# Fitting a minibinder to the helices and tail of an XRE-family regulator

A site that mixes exposed hydrocarbon with charged side chains and open backbone poses a chemical problem: a partner must cover the nonpolar surface without leaving polar groups buried and unpaired. The target here, a bacterial DNA-binding transcriptional regulator of the XRE family, presents such a site on a pair of helices and the tail that follows them.

Target sequence: MTRLGEYLQARSINKSEVARKTGLSKPRVSELTINPTAKLRVEELYLIALAIGVKPGELLEYVCEGVKLVEQK

Starting minibinder, 92 residues: MSLKEIKEMINSNMKGLAEIKEAIEEGLVDAEELYELLKEHLEWLAEAVEEQEKKGGGKLEIGMTIEDIADLAEAASKIVEKAVKKVKKAKS

Here is the predicted structure of the unmutated complex.
């Protein structure tokens, strides 16, 4: 599951509703949530953010969150 | 915010991303997923800015406004600044 998939699941968001509101196909939405090799385009991130009622920048921050320092090693 | 200012912000973000890449290669941070994703989005965001300047009519289908592009560039800037701060602390 991708970070986008985790975000949608945590908010209990229906993928069919996302597809309907964004105009993306259900297979495309599913691919973006499951397949780590799928490229999330900026346009798709924008449309998904609007469909679920969050700011595009907030969604970008979530999918990019995870920088950890290795200095303790 | 103007398209010119947005382009400058994207370029600044790309420079910060290069610093993060160097820190990844040095083993100082664990940020490979962040680096790859953010680089892809910044590159596509830069393309979106150029298309907004050149073809105001042809890209209206996605509905992205200059305001939306600016919001994404600012979010990327926050992410990059936070990561660069961590990199600088690791070096000092």
């Amino acid at each position: 599951m991708t970070r986008l998939g985790e975000y949608l699941q945590a908010r209990s968001i229906n993928k069919s509703e996302v597809a309907r509101k964004t105009g993306l196909s259900k297979p495309r939405v599913s691919e973006l949530t499951i397949n780590p090799t799928a490229k999330l385009r900026v346009e798709e991130l924008y449309l998904i953010a609007l469909a679920i009622g969050v700011k595009p920048g907030e969604l970008l921050e979530y999918v990019c969150e995870g920088v950890k320092l290795v200095e303790q090693k | 915010m103007s398209l010119k200012e947005i382009k400058e912000m994207i370029n600044s973000n790309m420079k910060g991303l290069a610093e993060i890449k160097e820190a990844i290669e040095e083993g100082l941070v664990d940020a490979e997923e962040l680096y790859e994703l953010l680089k892809e989005h910044l590159e596509w965001l830069a393309e979106a800015v150029e298309e907004q300047e050149k073809k105001g009519g042809g890209k209206l289908e996605i509905g992205m406004t200059i305001e939306d592009i600016a919001d994404l560039a600012e979010a990327a800037s926050k992410i990059v600044e936070k990561a660069v701060k961590k990199v600088k602390k690791a070096k000092s």

All structures and binding changes described here are computational predictions, not experimental observations.

Initially, the binder's second and third helices lie against target Val42, Tyr46, Leu60, Cys64 and their neighbours, while the loop before its second helix pairs with the backbone of the target's tail. Each design mutates the parent, meaning the best binder so far, and only mutations from a design that surpasses the parent are carried forward.

## The helical face and its flanking loops

The first design combines A75E and I79R in the third helix. In the parent, Ala75 rests against target Gly57 and Glu61, and Ile79 against target Leu60, Glu61 and Cys64. With both mutations in place, the binder is predicted to underperform the parent by a wide margin. No reliable bound arrangement emerges. Long, charged side chains may be hard to accommodate here, although neither mutation can be blamed individually.

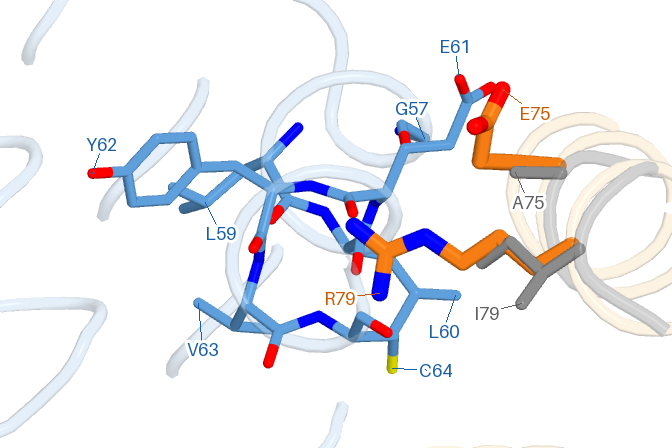
A75E and I79R laid onto the parent's pose near target Gly57, Leu60, Glu61 and Cys64, with old side chains gray, new ones orange and target residues blue. Here and below, any dashes link polar atoms that lie close in one sampled model; the text follows the consensus of the predictions, so the two can differ.

H41A shortens a second-helix histidine that touches target Val42 and Leu60. Set against the parent, this variant is a much stronger predicted binder, and it becomes the new parent. Ala41 keeps the contact with target Val42, binder Leu37 now reaches target Val42 and Leu60, and binder Glu40 hydrogen-bonds to the backbone of target Val42. Removing the bulky, polar ring probably lets the helix settle more closely.

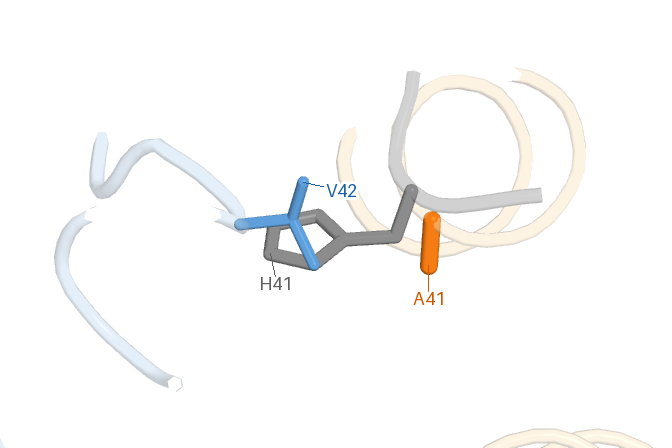
H41A beside target Val42, with the earlier binder laid onto the variant's pose.

The next design carries G27L, I62F and A75L. Gly27 grazes target Val70, Ile62 lies against target Tyr46, and Ala75 meets target Gly57 and Glu61. Predicted affinity is severely compromised, and the binder cannot be placed with confidence. Leucine may be too large for the close approach of the helices at position 75, but either loop mutation could also contribute.

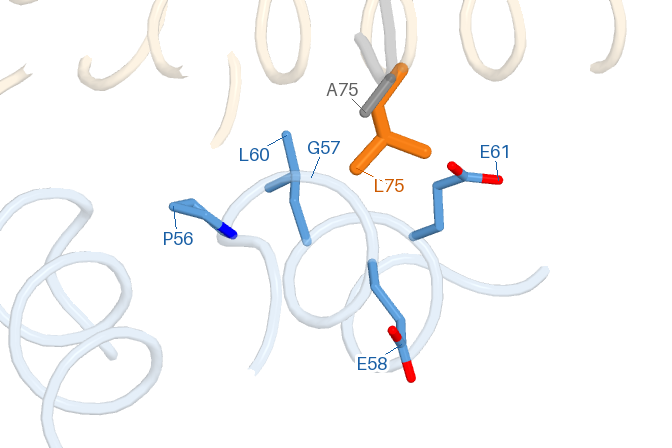
A75L laid onto the parent's pose near target Pro56, Gly57, Leu60 and Glu61.

G27Q alone changes the loop glycine that brushes target Val70. The variant's affinity is estimated to be lower than the parent's. Gln27 finds no lasting partner, binder Asp30 loses its backbone hydrogen bond with target Lys68, and binder Val29 and Ala31 leave target Val67. New contacts, from binder Leu34 to target Val67 and binder Lys86 to target Leu69, apparently do not compensate. Glycine may permit a loop shape that suits the tail.

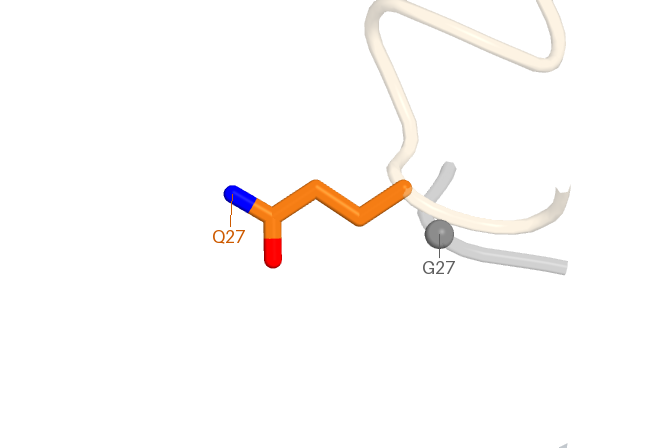
G27Q, with no target residue close enough to be drawn.

## The hydrophobic patch and its borders

L37F, W44M and K86V come together. Leu37 touches target Val42, Leu60 and Cys64. Trp44 covers target Val42, Glu43 and Tyr46 and hydrogen-bonds to that glutamate, while Lys86 lies against target Val67 and bonds to its backbone. Put simply, these mutations are expected to make the binder stick more tightly, and the design becomes the parent.

Phe37 keeps the leucine's partners and adds target Leu40 and Leu45. Met44 retains target Val42 and Glu43, and Val86 meets target Leu69. The backbone pairing also shifts along the tail: binder Leu28 now bonds with target Gln72, and binder Asp30 with target Val70, while its carboxylate forms a salt bridge with target Lys68. Fuller coverage of the nonpolar patch by the phenyl ring is a plausible cause of the gain, but no mutation is isolated.

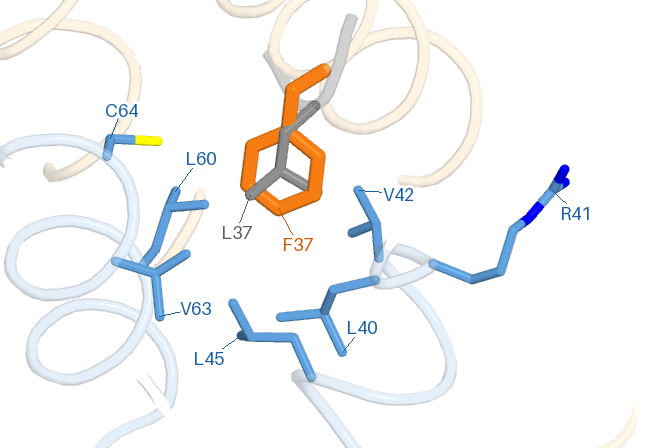
L37F among target Leu40, Val42, Leu45, Leu60 and Cys64.

The following design combines D30N, D68S and V86L. Asp30 engages target Lys68, Val70 and Gln72, Asp68 hydrogen-bonds to target Tyr46, and Val86 touches target Leu69. This form of the binder is predicted to grip the target far less tightly. It yields no trustworthy complex, perhaps because polar interactions on opposite sides of the site are disturbed at once.

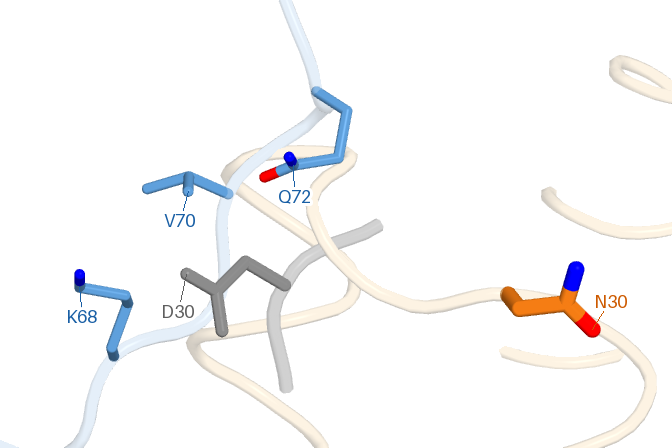
D30N laid onto the parent's pose near target Lys68, Val70 and Gln72.

A75G removes the methyl group that rests against target Gly57 and Glu61. With glycine in place, the modelled binder appears to underperform the parent. Gly75 only skims the surface, and binder Ile79 loses target Leu60, although binder Ala31, Gly63 and Lys78 gain contacts with target Leu69, Tyr46 and Glu61, respectively. Alanine probably fills a shallow space while supporting the helix better than glycine does.

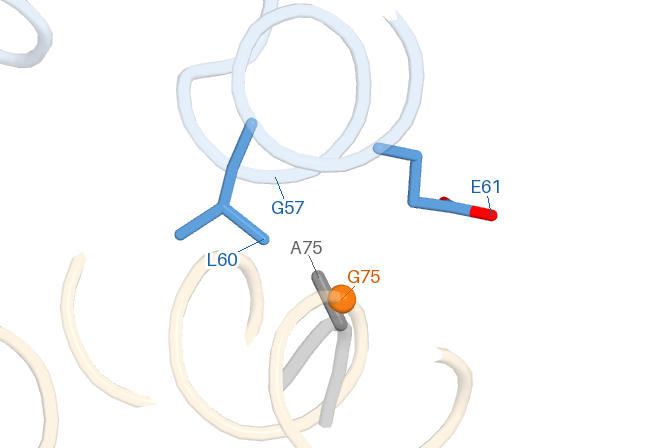
A75G beside target Gly57, Leu60 and Glu61.

I62L is paired with V84L. Ile62 sits in a loop against target Tyr46 and Leu47, whereas Val84, in the third helix, has no persistent target contact. Set against the parent, the variant is a stronger predicted binder, and both mutations are carried forward. Leu62 keeps the isoleucine's partners and adds target Glu43, while Leu84 stays off the interface. Leucine's different branching may fit this edge better, though an effect of position 84 on the binder's own fold cannot be excluded.

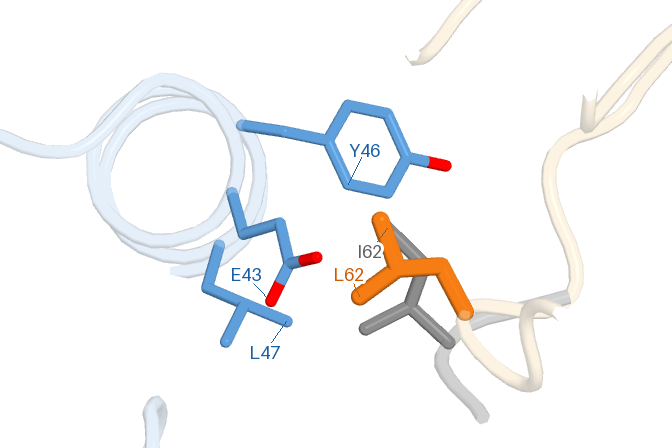
I62L beside target Glu43, Tyr46 and Leu47.

A41Q, D71F and A76V alter both contacting helices. Ala41 touches target Val42, Asp71 lies against target Lys55 and hydrogen-bonds to the backbone of target Gly57, and Ala76 grazes target Leu60. Computed affinity is heavily compromised, with no dependable binding geometry. Every replacement adds bulk, so crowding is a likely cause, and phenylalanine also cannot supply aspartate's side-chain hydrogen bond.

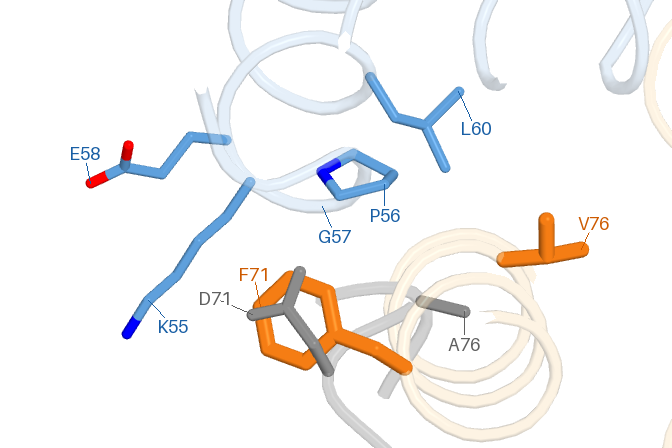
D71F and A76V near target Lys55, Pro56, Gly57 and Leu60.

## The target's tail and the rim of the patch

L28N and K89Y both face the tail. Leu28 pairs its backbone with target Gln72, and Lys89 forms a salt bridge with target Glu71. The variant's affinity is estimated to be far lower than the parent's. Asn28 preserves the backbone bond, and Tyr89 still touches target Glu71 but without charge pairing. Binder Asp30 and Ala83 lose target Gln72 and Leu69, respectively. The missing salt bridge may explain part of the decline.

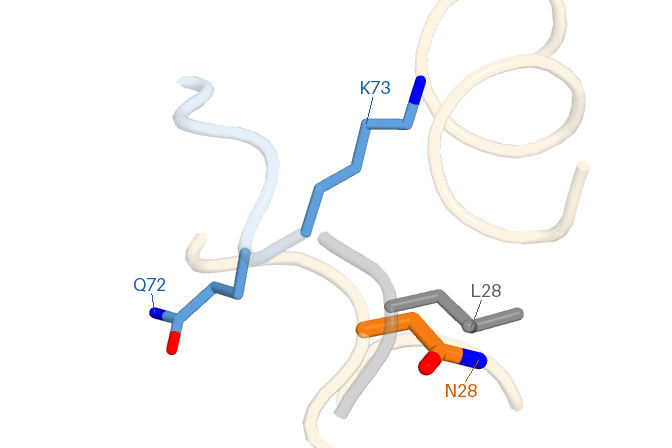
L28N beside target Gln72 and Lys73.

F37T, E40S and A41V cluster on the second helix. Phe37 spans the hydrophobic patch, Glu40 bonds to target Arg41 and the backbone of target Val42, and Ala41 touches that same valine. In short, the mutations are predicted to make the binder stick less tightly. Thr37 scarcely reaches the patch, and Ser40 touches target Val42 but makes neither polar bond. Val41 adds target Leu60, while binder Lys82 loses its salt bridge with target Glu65. The losses from shortening two side chains probably outweigh anything valine adds.

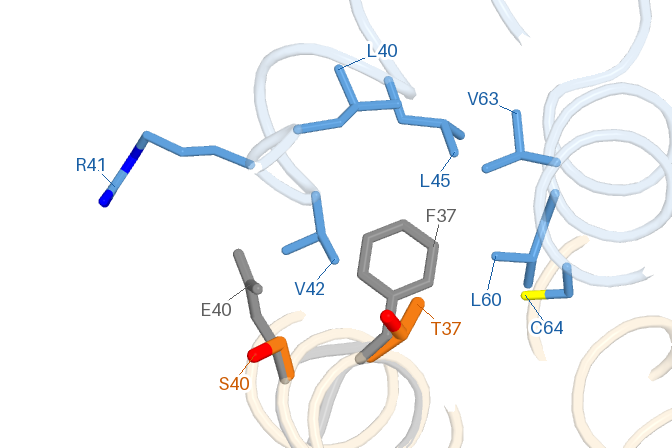
F37T and E40S near target Leu40, Arg41, Val42, Leu45, Leu60 and Cys64.

M64A is combined with K89Y. Met64 lies in a loop against target Tyr46, and Lys89 pairs with target Glu71. This form is computed to grip the target much less tightly, and its placement is uncertain. Uncovering the target's tyrosine ring and removing the binder's positive charge could both matter, and their effects cannot be separated.

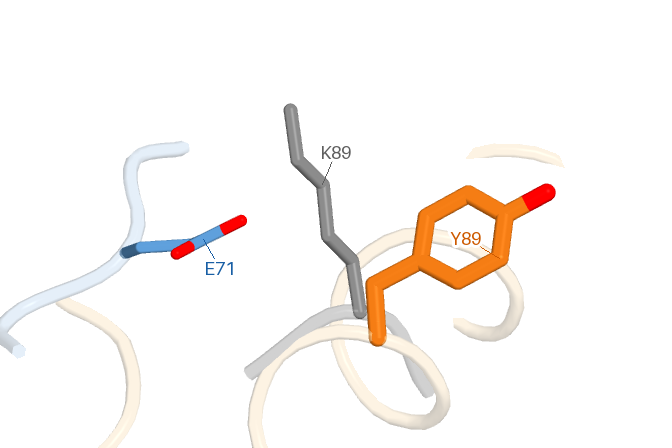
K89Y laid onto the parent's pose beside target Glu71.

E40L and V86I replace the glutamate that bonds to target Arg41 and Val42 and the valine that touches target Leu69. With these in place, the binder is predicted to fall far short of the parent. Ile86 retains the valine's contact, but Leu40 only brushes target Val42. Binder Asp30 also loses target Lys68, and binder Glu33 loses target Val67. A likely explanation is that leucine offers nothing to the charge and backbone group that a carboxylate can engage.

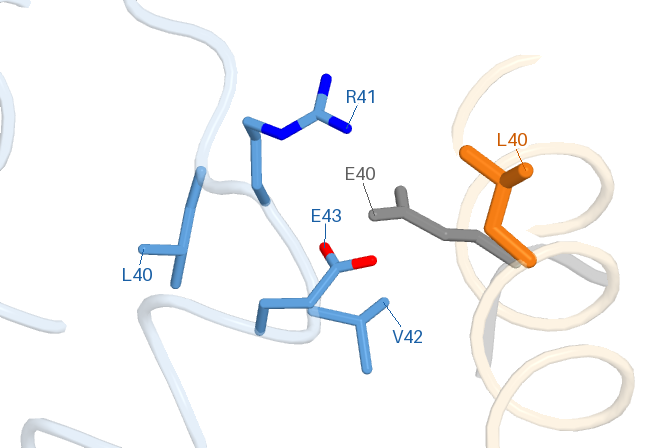
E40L near target Leu40, Arg41, Val42 and Glu43.

D30N now appears alone. Asp30 forms a salt bridge with target Lys68, touches target Gln72 and pairs its backbone with target Val70. Compared with the parent, the variant is a much weaker predicted binder. Asn30 keeps only the backbone bond, and binder Glu33 leaves target Val67. Because asparagine is nearly the same size as aspartate, the result points to the negative charge as the important feature.

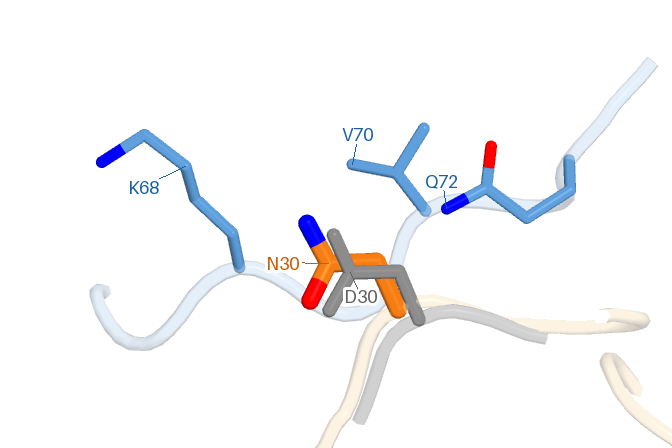
D30N beside target Lys68, Val70 and Gln72.

V29S and V86N make two valines polar. Val29 lightly touches target Val70, Glu71 and Gln72, and Val86 rests on target Leu69. Predicted affinity is sharply reduced. Neither new residue holds a steady contact, binder Leu28 loses its backbone bond with target Gln72, and binder Asp30 loses its salt bridge with target Lys68. One or both valines may help hold the loop and tail in alignment.

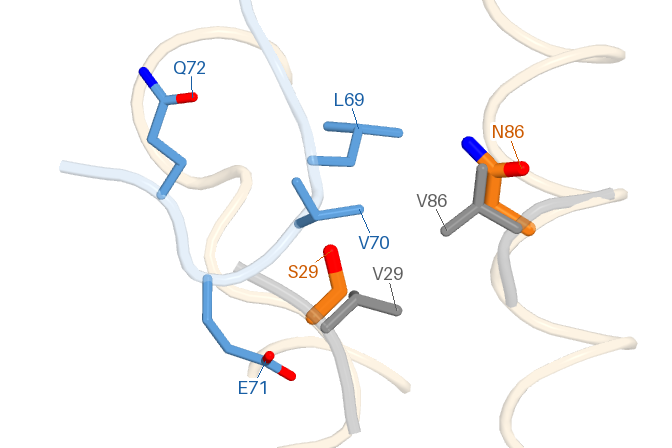
V29S and V86N near target Leu69, Val70, Glu71 and Gln72.

G63Y and A83G change a loop glycine that grazes target Tyr46 and a helical alanine that touches target Leu69. Affinity is estimated to be far below the parent's, and no convincing complex is obtained, so contacts cannot explain the result. Tyrosine might strain the loop, or glycine might loosen the helix.

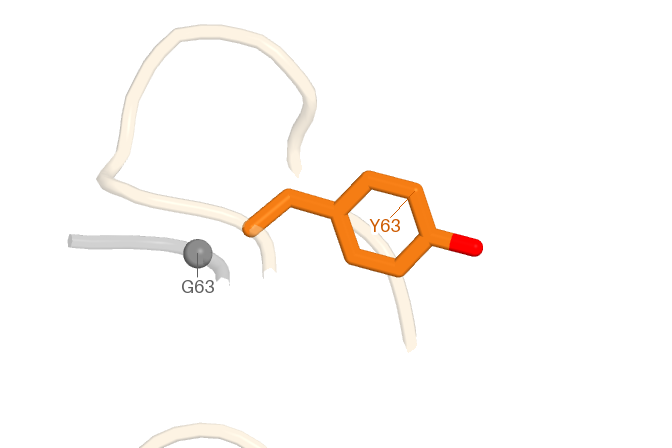
G63Y laid onto the parent's pose, with no target residue close enough to be drawn.

## The interface as a whole

The best design carries L37F, H41A, W44M, I62L, V84L and K86V. It has a confidently modelled interface and is predicted to bind far more strongly than the starting minibinder.

Final sequence: MSLKEIKEMINSNMKGLAEIKEAIEEGLVDAEELYEFLKEALEMLAEAVEEQEKKGGGKLELGMTIEDIADLAEAASKIVEKALKVVKKAKS

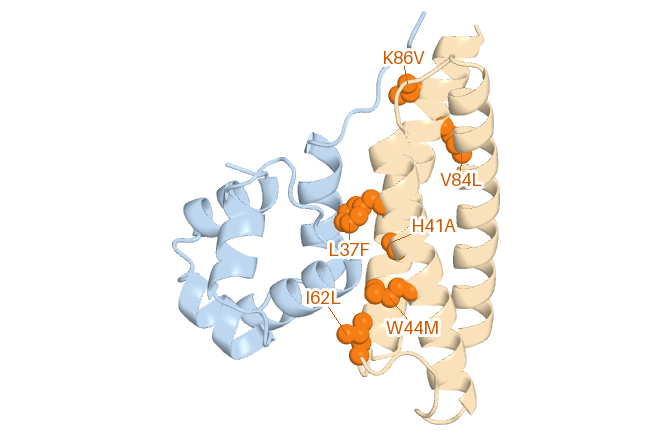
The final complex, with the target pale blue, the binder pale orange and side chains that differ from the start shown as orange spheres.

At the centre of the site, the predictions favor broad nonpolar coverage with small residues where the helices approach closely. Binder Phe37, Leu72 and Ile79 cover the patch around target Leu60, with alanine at binder positions 41 and 75. Binder Met44 sits against target Val42, binder Leu62 and Met64 against target Tyr46, and binder Leu34, Ala83 and Val86 against target Leu69.

Around the rim, they favor matched polar partners. The clearest case is binder Asp30 opposite target Lys68, in a loop that retains Gly27 and pairs with the tail's backbone. Binder Glu40 and Lys89 complement target Arg41 and Glu71, while binder Asp68 and Asp71 hydrogen-bond to target Tyr46 and Gly57.

Single mutations argue against histidine at binder position 41, glycine at 75, glutamine at 27 and a neutral amide at 30. Less certainly, because the evidence comes from combined mutations, the predictions disfavor bulk at 41 and 75, charge at 75 and 79, small polar residues at 29, 37 and 86, and loss of the charges at 40 and 89.